# A nanobody against a clostridial PPC domain-containing protein

The binder covers a surface made of an acidic helix, the loop leading into it, and neighbouring strands and loops that mix charged and nonpolar side chains. The target is a PPC domain-containing protein from Clostridia, possibly a single domain of it. All structures and binding effects here come from computation, not experiment.

Target sequence: MLKEYEVKNVYMGRLPYGADLIEELTEIVKEKKIKAGKVTVIGAVKQGVISFYDQEEQEYYDEIFDEKLEIANCTGNISLKDAKPMIHAHISFGNEKGEMFGGHLSSGTIIFAGEYIIEEFAGEPFKRGLDKVTGLTLWE

Starting nanobody: QVQLVESGGALVQPGGSLRLSCAASGFTVSERYVRWYRQAPGKEREWVAGMVSKRGTASYEDSVKGRFTISRDDARNTVYLQMNSLKPEDTAVYYCNVKVEGEYWGQGTQVTVSS

A model of the two together, with the target as the first chain:
Amino acid sequence: MLKEYEVKNVYMGRLPYGADLIEELTEIVKEKKIKAGKVTVIGAVKQGVISFYDQEEQEYYDEIFDEKLEIANCTGNISLKDAKPMIHAHISFGNEKGEMFGGHLSSGTIIFAGEYIIEEFAGEPFKRGLDKVTGLTLWE
Amino acid sequence: QVQLVESGGALVQPGGSLRLSCAASGFTVSERYVRWYRQAPGKEREWVAGMVSKRGTASYEDSVKGRFTISRDDARNTVYLQMNSLKPEDTAVYYCNVKVEGEYWGQGTQVTVSS
Repeated sequence: MLKEYEVKNVYMGRLPYGADLIEELTEIVKEKKIKAGKVTVIGAVKQGVISFYDQEEQEYYDEIFDEKLEIANCTGNISLKDAKPMIHAHISFGNEKGEMFGGHLSSGTIIFAGEYIIEEFAGEPFKRGLDKVTGLTLWE
Repeated sequence: QVQLVESGGALVQPGGSLRLSCAASGFTVSERYVRWYRQAPGKEREWVAGMVSKRGTASYEDSVKGRFTISRDDARNTVYLQMNSLKPEDTAVYYCNVKVEGEYWGQGTQVTVSS
């Protein structure tokens, strides 16, 4: 399935020190009533959390990094789940030695300094539902 | 309506301990990132600690890490800040904070660390 969009508003801003990255972005999206769009973030974090989906067990595992890291890249999309805005994003971290690791962005990544861009799309948003083959909530 | 009510602030001696409470209504504390901030006289409000939703993982400002512990009681819809090894520089009004389609603050509770 393919949907065509036009870009509506574009928002740029700074994330608060000590904020939870995904929850803060979600609050911005809800406040602006954005139902479709793209999110990008760069910056640095006080601690990082990534999730990895085990395709056989159909479960997420978390990895917690209680260390200061760079956000080399964070990219995601905005759509609806149960009629509410949801951000699906992945994040890549870099440590002080330049080693890179990343995964699915979930709660627990805490901002030291963060800068975001949110592109709002005009058009019918995708809606997520349970996909029985993968166990993931995918666009229907 | 979202409300946050802090309590437990007091005068204590250096090296002492206090536990602050943030009683919440209008949202569920386990579903939101609830934070503690503090503001000393003449200074900007600064982030102190956060209680991550779902996971219950805590995060801390470097100056309080190892001395302060944030925790959550879901049955009472309350977040706590246990403060140990208190120093004069911890003297401030302590606020809890949440974002639920808007930013909300409590009225604050005064902590004074003095001999």

Numbering runs sequentially along each chain, without an antibody scheme. Each candidate edits the template, the best design so far, and is compared with it.

## The Gly18 loop and the acidic helix

Tyrosine 33 to leucine with serine 53 to aspartate ranks far lower, with no reliable pose. In the template, CDR1's Tyr33 lies against target Gly18, Ala19, Asp20 and Ile110 and hydrogen-bonds to the Gly18 backbone, while CDR2's Ser53 hydrogen-bonds to target Glu23. Leucine lacks the hydroxyl and aspartate could repel Glu23, so either may be responsible.

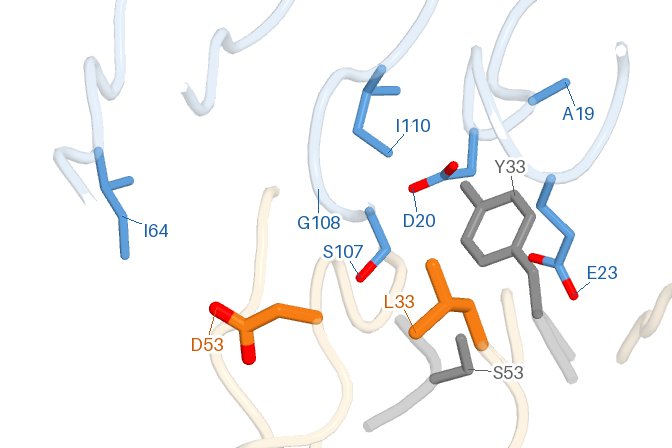
Tyrosine 33 to leucine and serine 53 to aspartate near target Asp20, Glu23 and Ile110, with old side chains gray, new ones orange and target residues blue. Throughout, dashed lines are the polar contacts of just the one model drawn; only those that persist from model to model count as bonds in the text.

With arginine 35 to phenylalanine and arginine 55 to glutamine, predicted affinity is much lower and the binder's placement is uncertain. Arg35 in CDR1 forms a salt bridge with target Glu24, and Arg55 in CDR2 with target Asp62. Neither neutral replacement can pair that way.

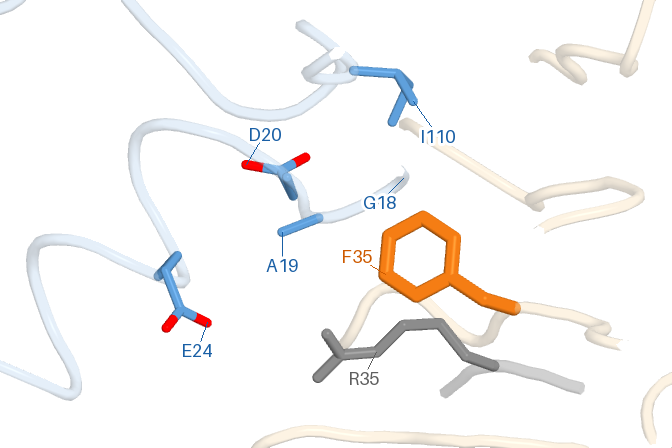
Arginine 35 to phenylalanine beside target Asp20 and Glu24.

Tyrosine 33 to lysine plus alanine 58 to asparagine comes out far behind in the prediction, without a dependable pose. Ala58 in CDR2 only grazes target Gln47, so the lost ring is the likelier cause, despite the acids near the new lysine. The pairing leaves this unproven.

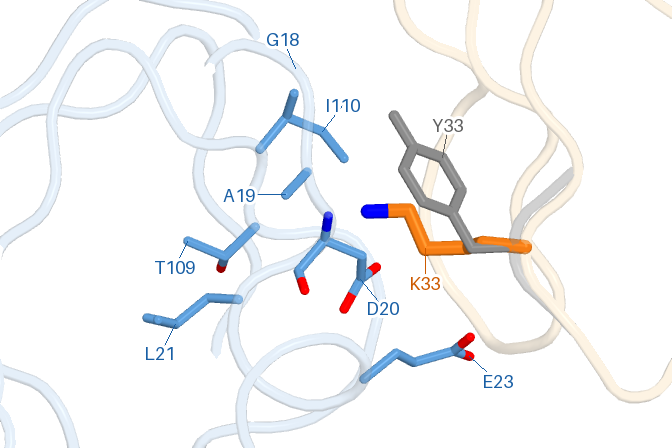
Tyrosine 33 to lysine, laid onto the template's pose, near target Gly18, Asp20 and Glu23.

Arginine 55 to lysine together with lysine 99 to arginine ranks far higher, and both edits enter the template. In CDR3, Lys99 pairs with target Glu24; Arg99 bridges to both Glu24 and Glu31 while still resting on Glu27. Its broad guanidinium group plausibly suits this cluster of acids. Lys55, by contrast, is left with only marginal contact to target Asp62. Binder Ser53 also gains a hydrogen bond to target Ser107, as does the backbone of binder Gly102 to Glu31. The contacts point toward Arg99, but neither edit is tested alone.

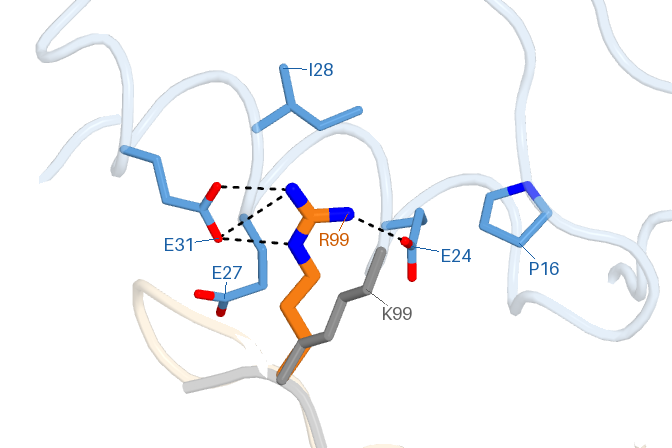
Lysine 99 to arginine among target Glu24, Glu27 and Glu31.

Predicted affinity is far lower for arginine 32 to glutamate with arginine 35 to tyrosine, and no convincing complex emerges. The edits remove CDR1's salt bridges to target Glu27 and Glu24, respectively, and Glu32 would bring negative charge to an already acidic helix.

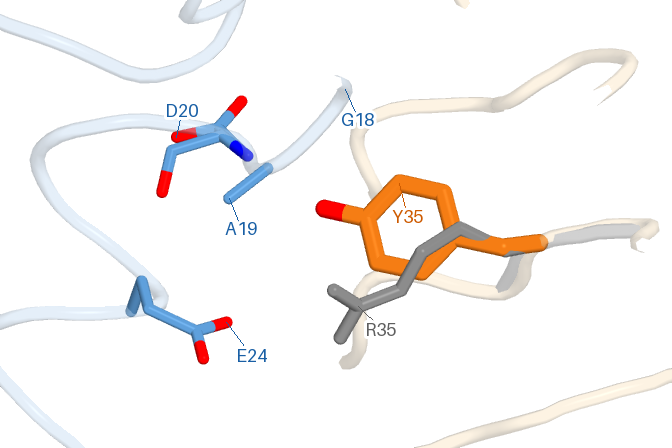
Arginine 35 to tyrosine, overlaid on the template's pose, near target Asp20 and Glu24.

## The helix edge and the surface under CDR2

Arginine 32 to tyrosine and alanine 58 to threonine come out ahead in the prediction and are carried forward. Arg32 pairs with target Glu27 but also sits near the like charge of Lys30; Tyr32 rests against Glu27 without that conflict. Thr58 hydrogen-bonds through its backbone to target Gln47. Elsewhere, binder Glu61 gains a salt bridge to target Lys46, and Ser53 trades its Ser107 bond for a backbone bond to Glu23. Binder Tyr33 and Val52 lose packing on target Gly18 and Gly108, respectively. The gain belongs to the pair.

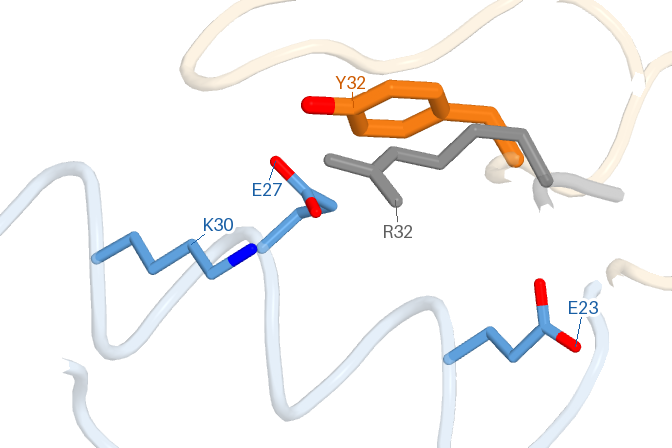
Arginine 32 to tyrosine beside target Glu23, Glu27 and Lys30.

Serine 59 to threonine ranks lower. Either side chain at this CDR2 position touches target Ile110, but the backbone hydrogen bonds from binder Thr58 to Gln47 and binder Gly102 to Glu31 disappear, although Tyr33 regains its packing on Gly18. The extra methyl may nudge the binder out of register.

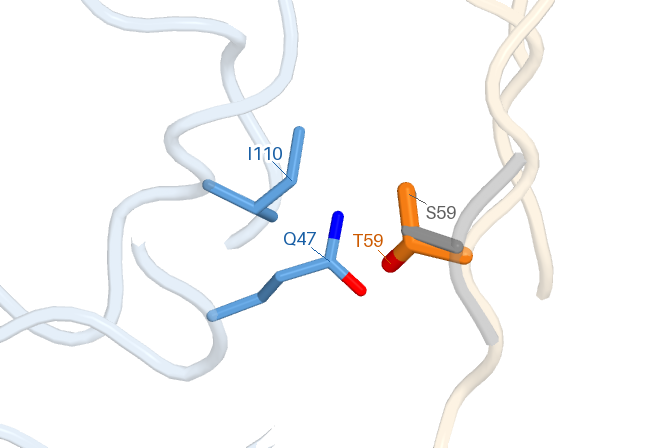
Serine 59 to threonine next to target Gln47 and Ile110.

For valine 52 to serine, predicted affinity is higher, and the edit joins the template. Val52 in CDR2 simply sits against target Asp20 and Ser107. Serine keeps the Ser107 contact and hydrogen-bonds to Asp20 and the Gly108 backbone. A small hydroxyl side chain appears to satisfy polar groups that valine can only cover.

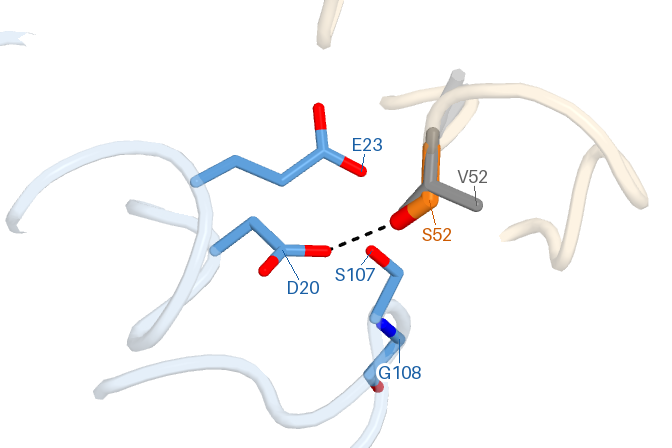
Valine 52 to serine among target Asp20, Ser107 and Gly108.

## Around Glu27 and Lys30

Tyrosine 32 to phenylalanine ranks about level, so the template keeps tyrosine. Both rings lie against target Glu27, suggesting that the hydroxyl adds little.

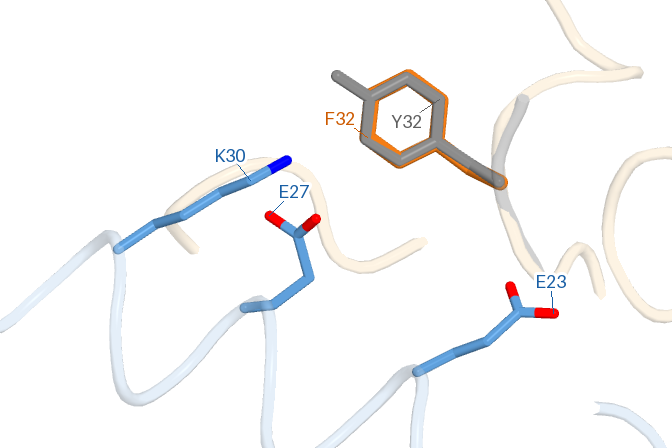
Tyrosine 32 to phenylalanine beside target Glu27 and Lys30.

Glutamate 101 to serine leaves predicted affinity essentially unchanged and is not adopted. This CDR3 residue loses contact with target Lys30 but retains its backbone hydrogen bond to Glu27, which needs no particular side chain.

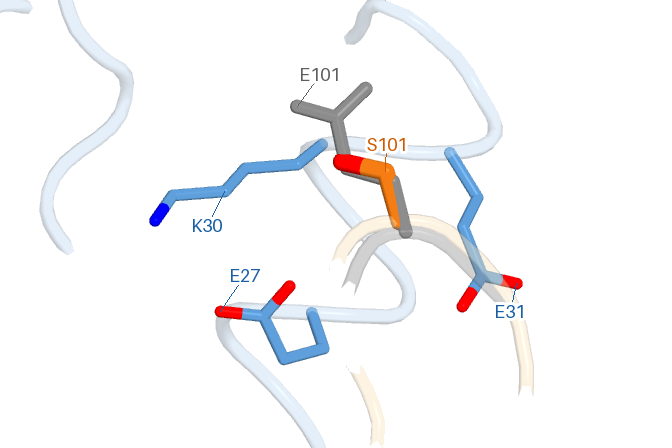
Glutamate 101 to serine near target Glu27, Lys30 and Glu31.

## CDR1 and CDR3 along the loop and helix

Tyrosine 32 to proline with tyrosine 33 to asparagine falls far behind in the prediction and yields no trustworthy pose. The rings that cover target Glu27 and the Gly18 loop are both gone, and proline may also distort CDR1.

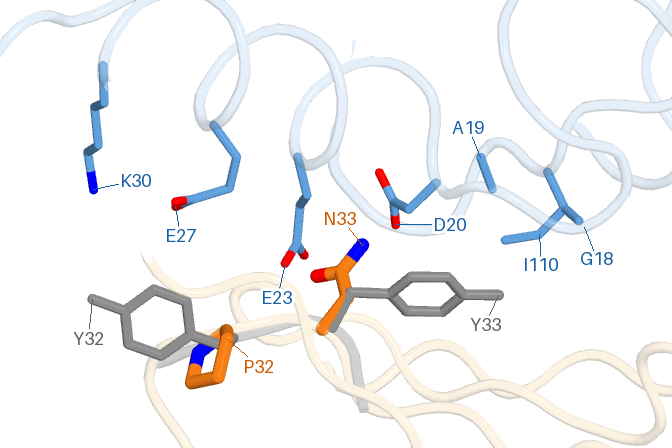
Tyrosine 32 to proline and tyrosine 33 to asparagine, placed on the template's pose, near target Gly18, Asp20 and Glu27.

Tyrosine 33 to histidine, on its own, ranks far lower. Histidine still touches target Ala19, Asp20 and Glu23, keeps the backbone bond to Glu23, and finds a hydrogen bond to the Asp20 backbone. However, it loses the Gly18 hydrogen bond and the packing on Gly18 and Ile110. A polar ring is apparently not enough without tyrosine's reach, which fits the other replacements at this position.

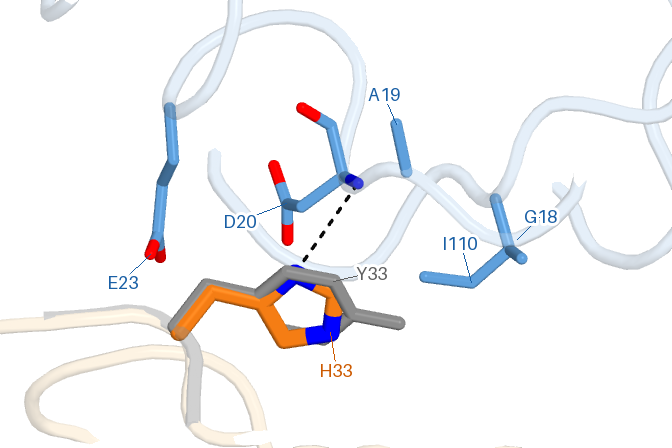
Tyrosine 33 to histidine among target Gly18, Asp20, Glu23 and Ile110.

Arginine 35 to leucine plus glutamate 101 to phenylalanine gives much lower predicted affinity and an unresolved pose. Leucine cannot make the salt bridge to target Glu24, and phenylalanine would put a bulky ring near target Lys30. Position 101 tolerates serine, but that does not establish room for a ring.

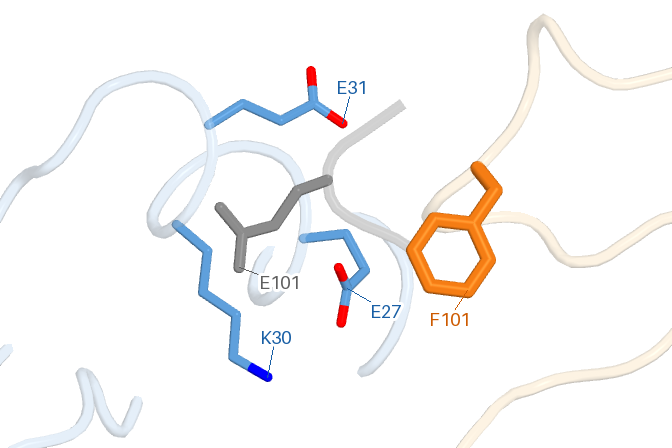
Glutamate 101 to phenylalanine near target Glu27, Lys30 and Glu31.

Arginine 35 to phenylalanine alone comes out far behind in the prediction, again without a secure pose. This isolates position 35: the edit suffices to explain the earlier result with Gln55. All the neutral residues tried here give up the salt bridge to target Glu24, so that pairing probably anchors the interface.

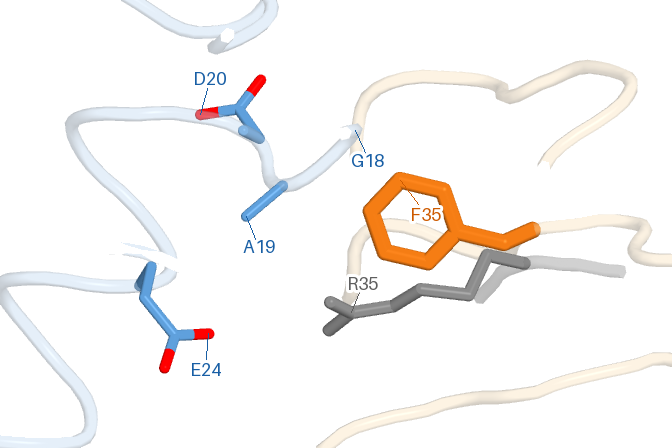
Arginine 35 to phenylalanine facing target Asp20 and Glu24.

Threonine 57 to valine with arginine 99 to leucine ranks about the same, and the template stands. In CDR2, Val57 keeps threonine's contact with target Gly108 and adds Ile64. Leu99 lies against target Glu24 and Glu27, but the salt bridges go, as does binder Gly102's backbone bond to Glu31. New nonpolar packing may offset those losses, or the charge at 99 may matter less than its contacts suggest.

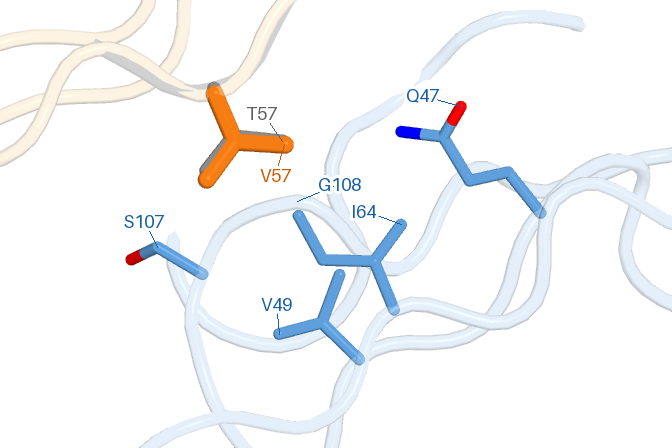
Threonine 57 to valine near target Ile64 and Gly108.

Predicted affinity is far lower with tyrosine 32 to leucine and tyrosine 33 to valine, and the binding pose is uncertain. Valine has neither the length nor the hydroxyl to bond to target Gly18. That loss could account for the result, so the effect of Leu32 opposite target Glu27 stays unknown.

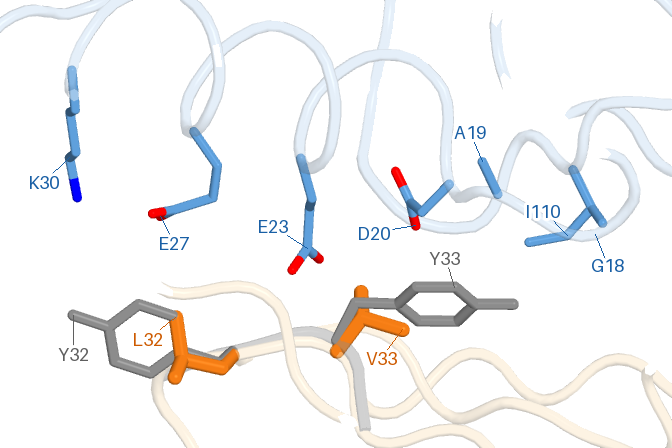
Tyrosine 32 to leucine and tyrosine 33 to valine, superimposed on the template's pose, near target Gly18, Glu27 and Ile110.

## The whole interface

The best design is the template reached with valine 52 to serine, which also carries Tyr32, Lys55, Thr58 and Arg99. It ranks far higher than the starting nanobody, and its interface is predicted with confidence. In this model, Lys55 does form a salt bridge with target Asp62.

Final nanobody: QVQLVESGGALVQPGGSLRLSCAASGFTVSEYYVRWYRQAPGKEREWVAGMSSKKGTTSYEDSVKGRFTISRDDARNTVYLQMNSLKPEDTAVYYCNVRVEGEYWGQGTQVTVSS

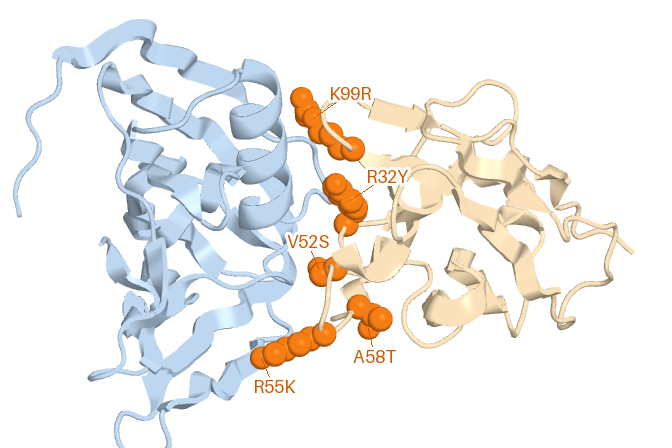
The final complex, with the target pale blue, the binder pale orange and side chains that differ from the start as orange spheres.

The predictions favor a binder built around Tyr33, spanning the target's Gly18 loop and Ile110, and Arg35, paired with target Glu24. In CDR2 they favor small hydroxyl side chains: serine at 52 for target Asp20 and Gly108, and serine over threonine at 59. Ser53, bonded to target Glu23, is retained but never tested alone.

Along the helix, either tyrosine or phenylalanine serves at 32, and either glutamate or serine at 101. Arg99 fits the target's glutamates, though leucine ranks level when accompanied by Val57. Lys55 and Thr58 are favored only as parts of paired edits.

The framework also contributes in the model, although no candidate varies it. Binder Trp47 covers target Tyr17, Gly18, Lys46 and Ile110, while binder Glu61, Asp62 and Lys65 pair with target Lys46, Lys68 and Asp66.

Above all, the predictions argue against replacing Tyr33 or removing the positive charge at 35. More tentatively, they discourage adding acids opposite the target's acidic helix.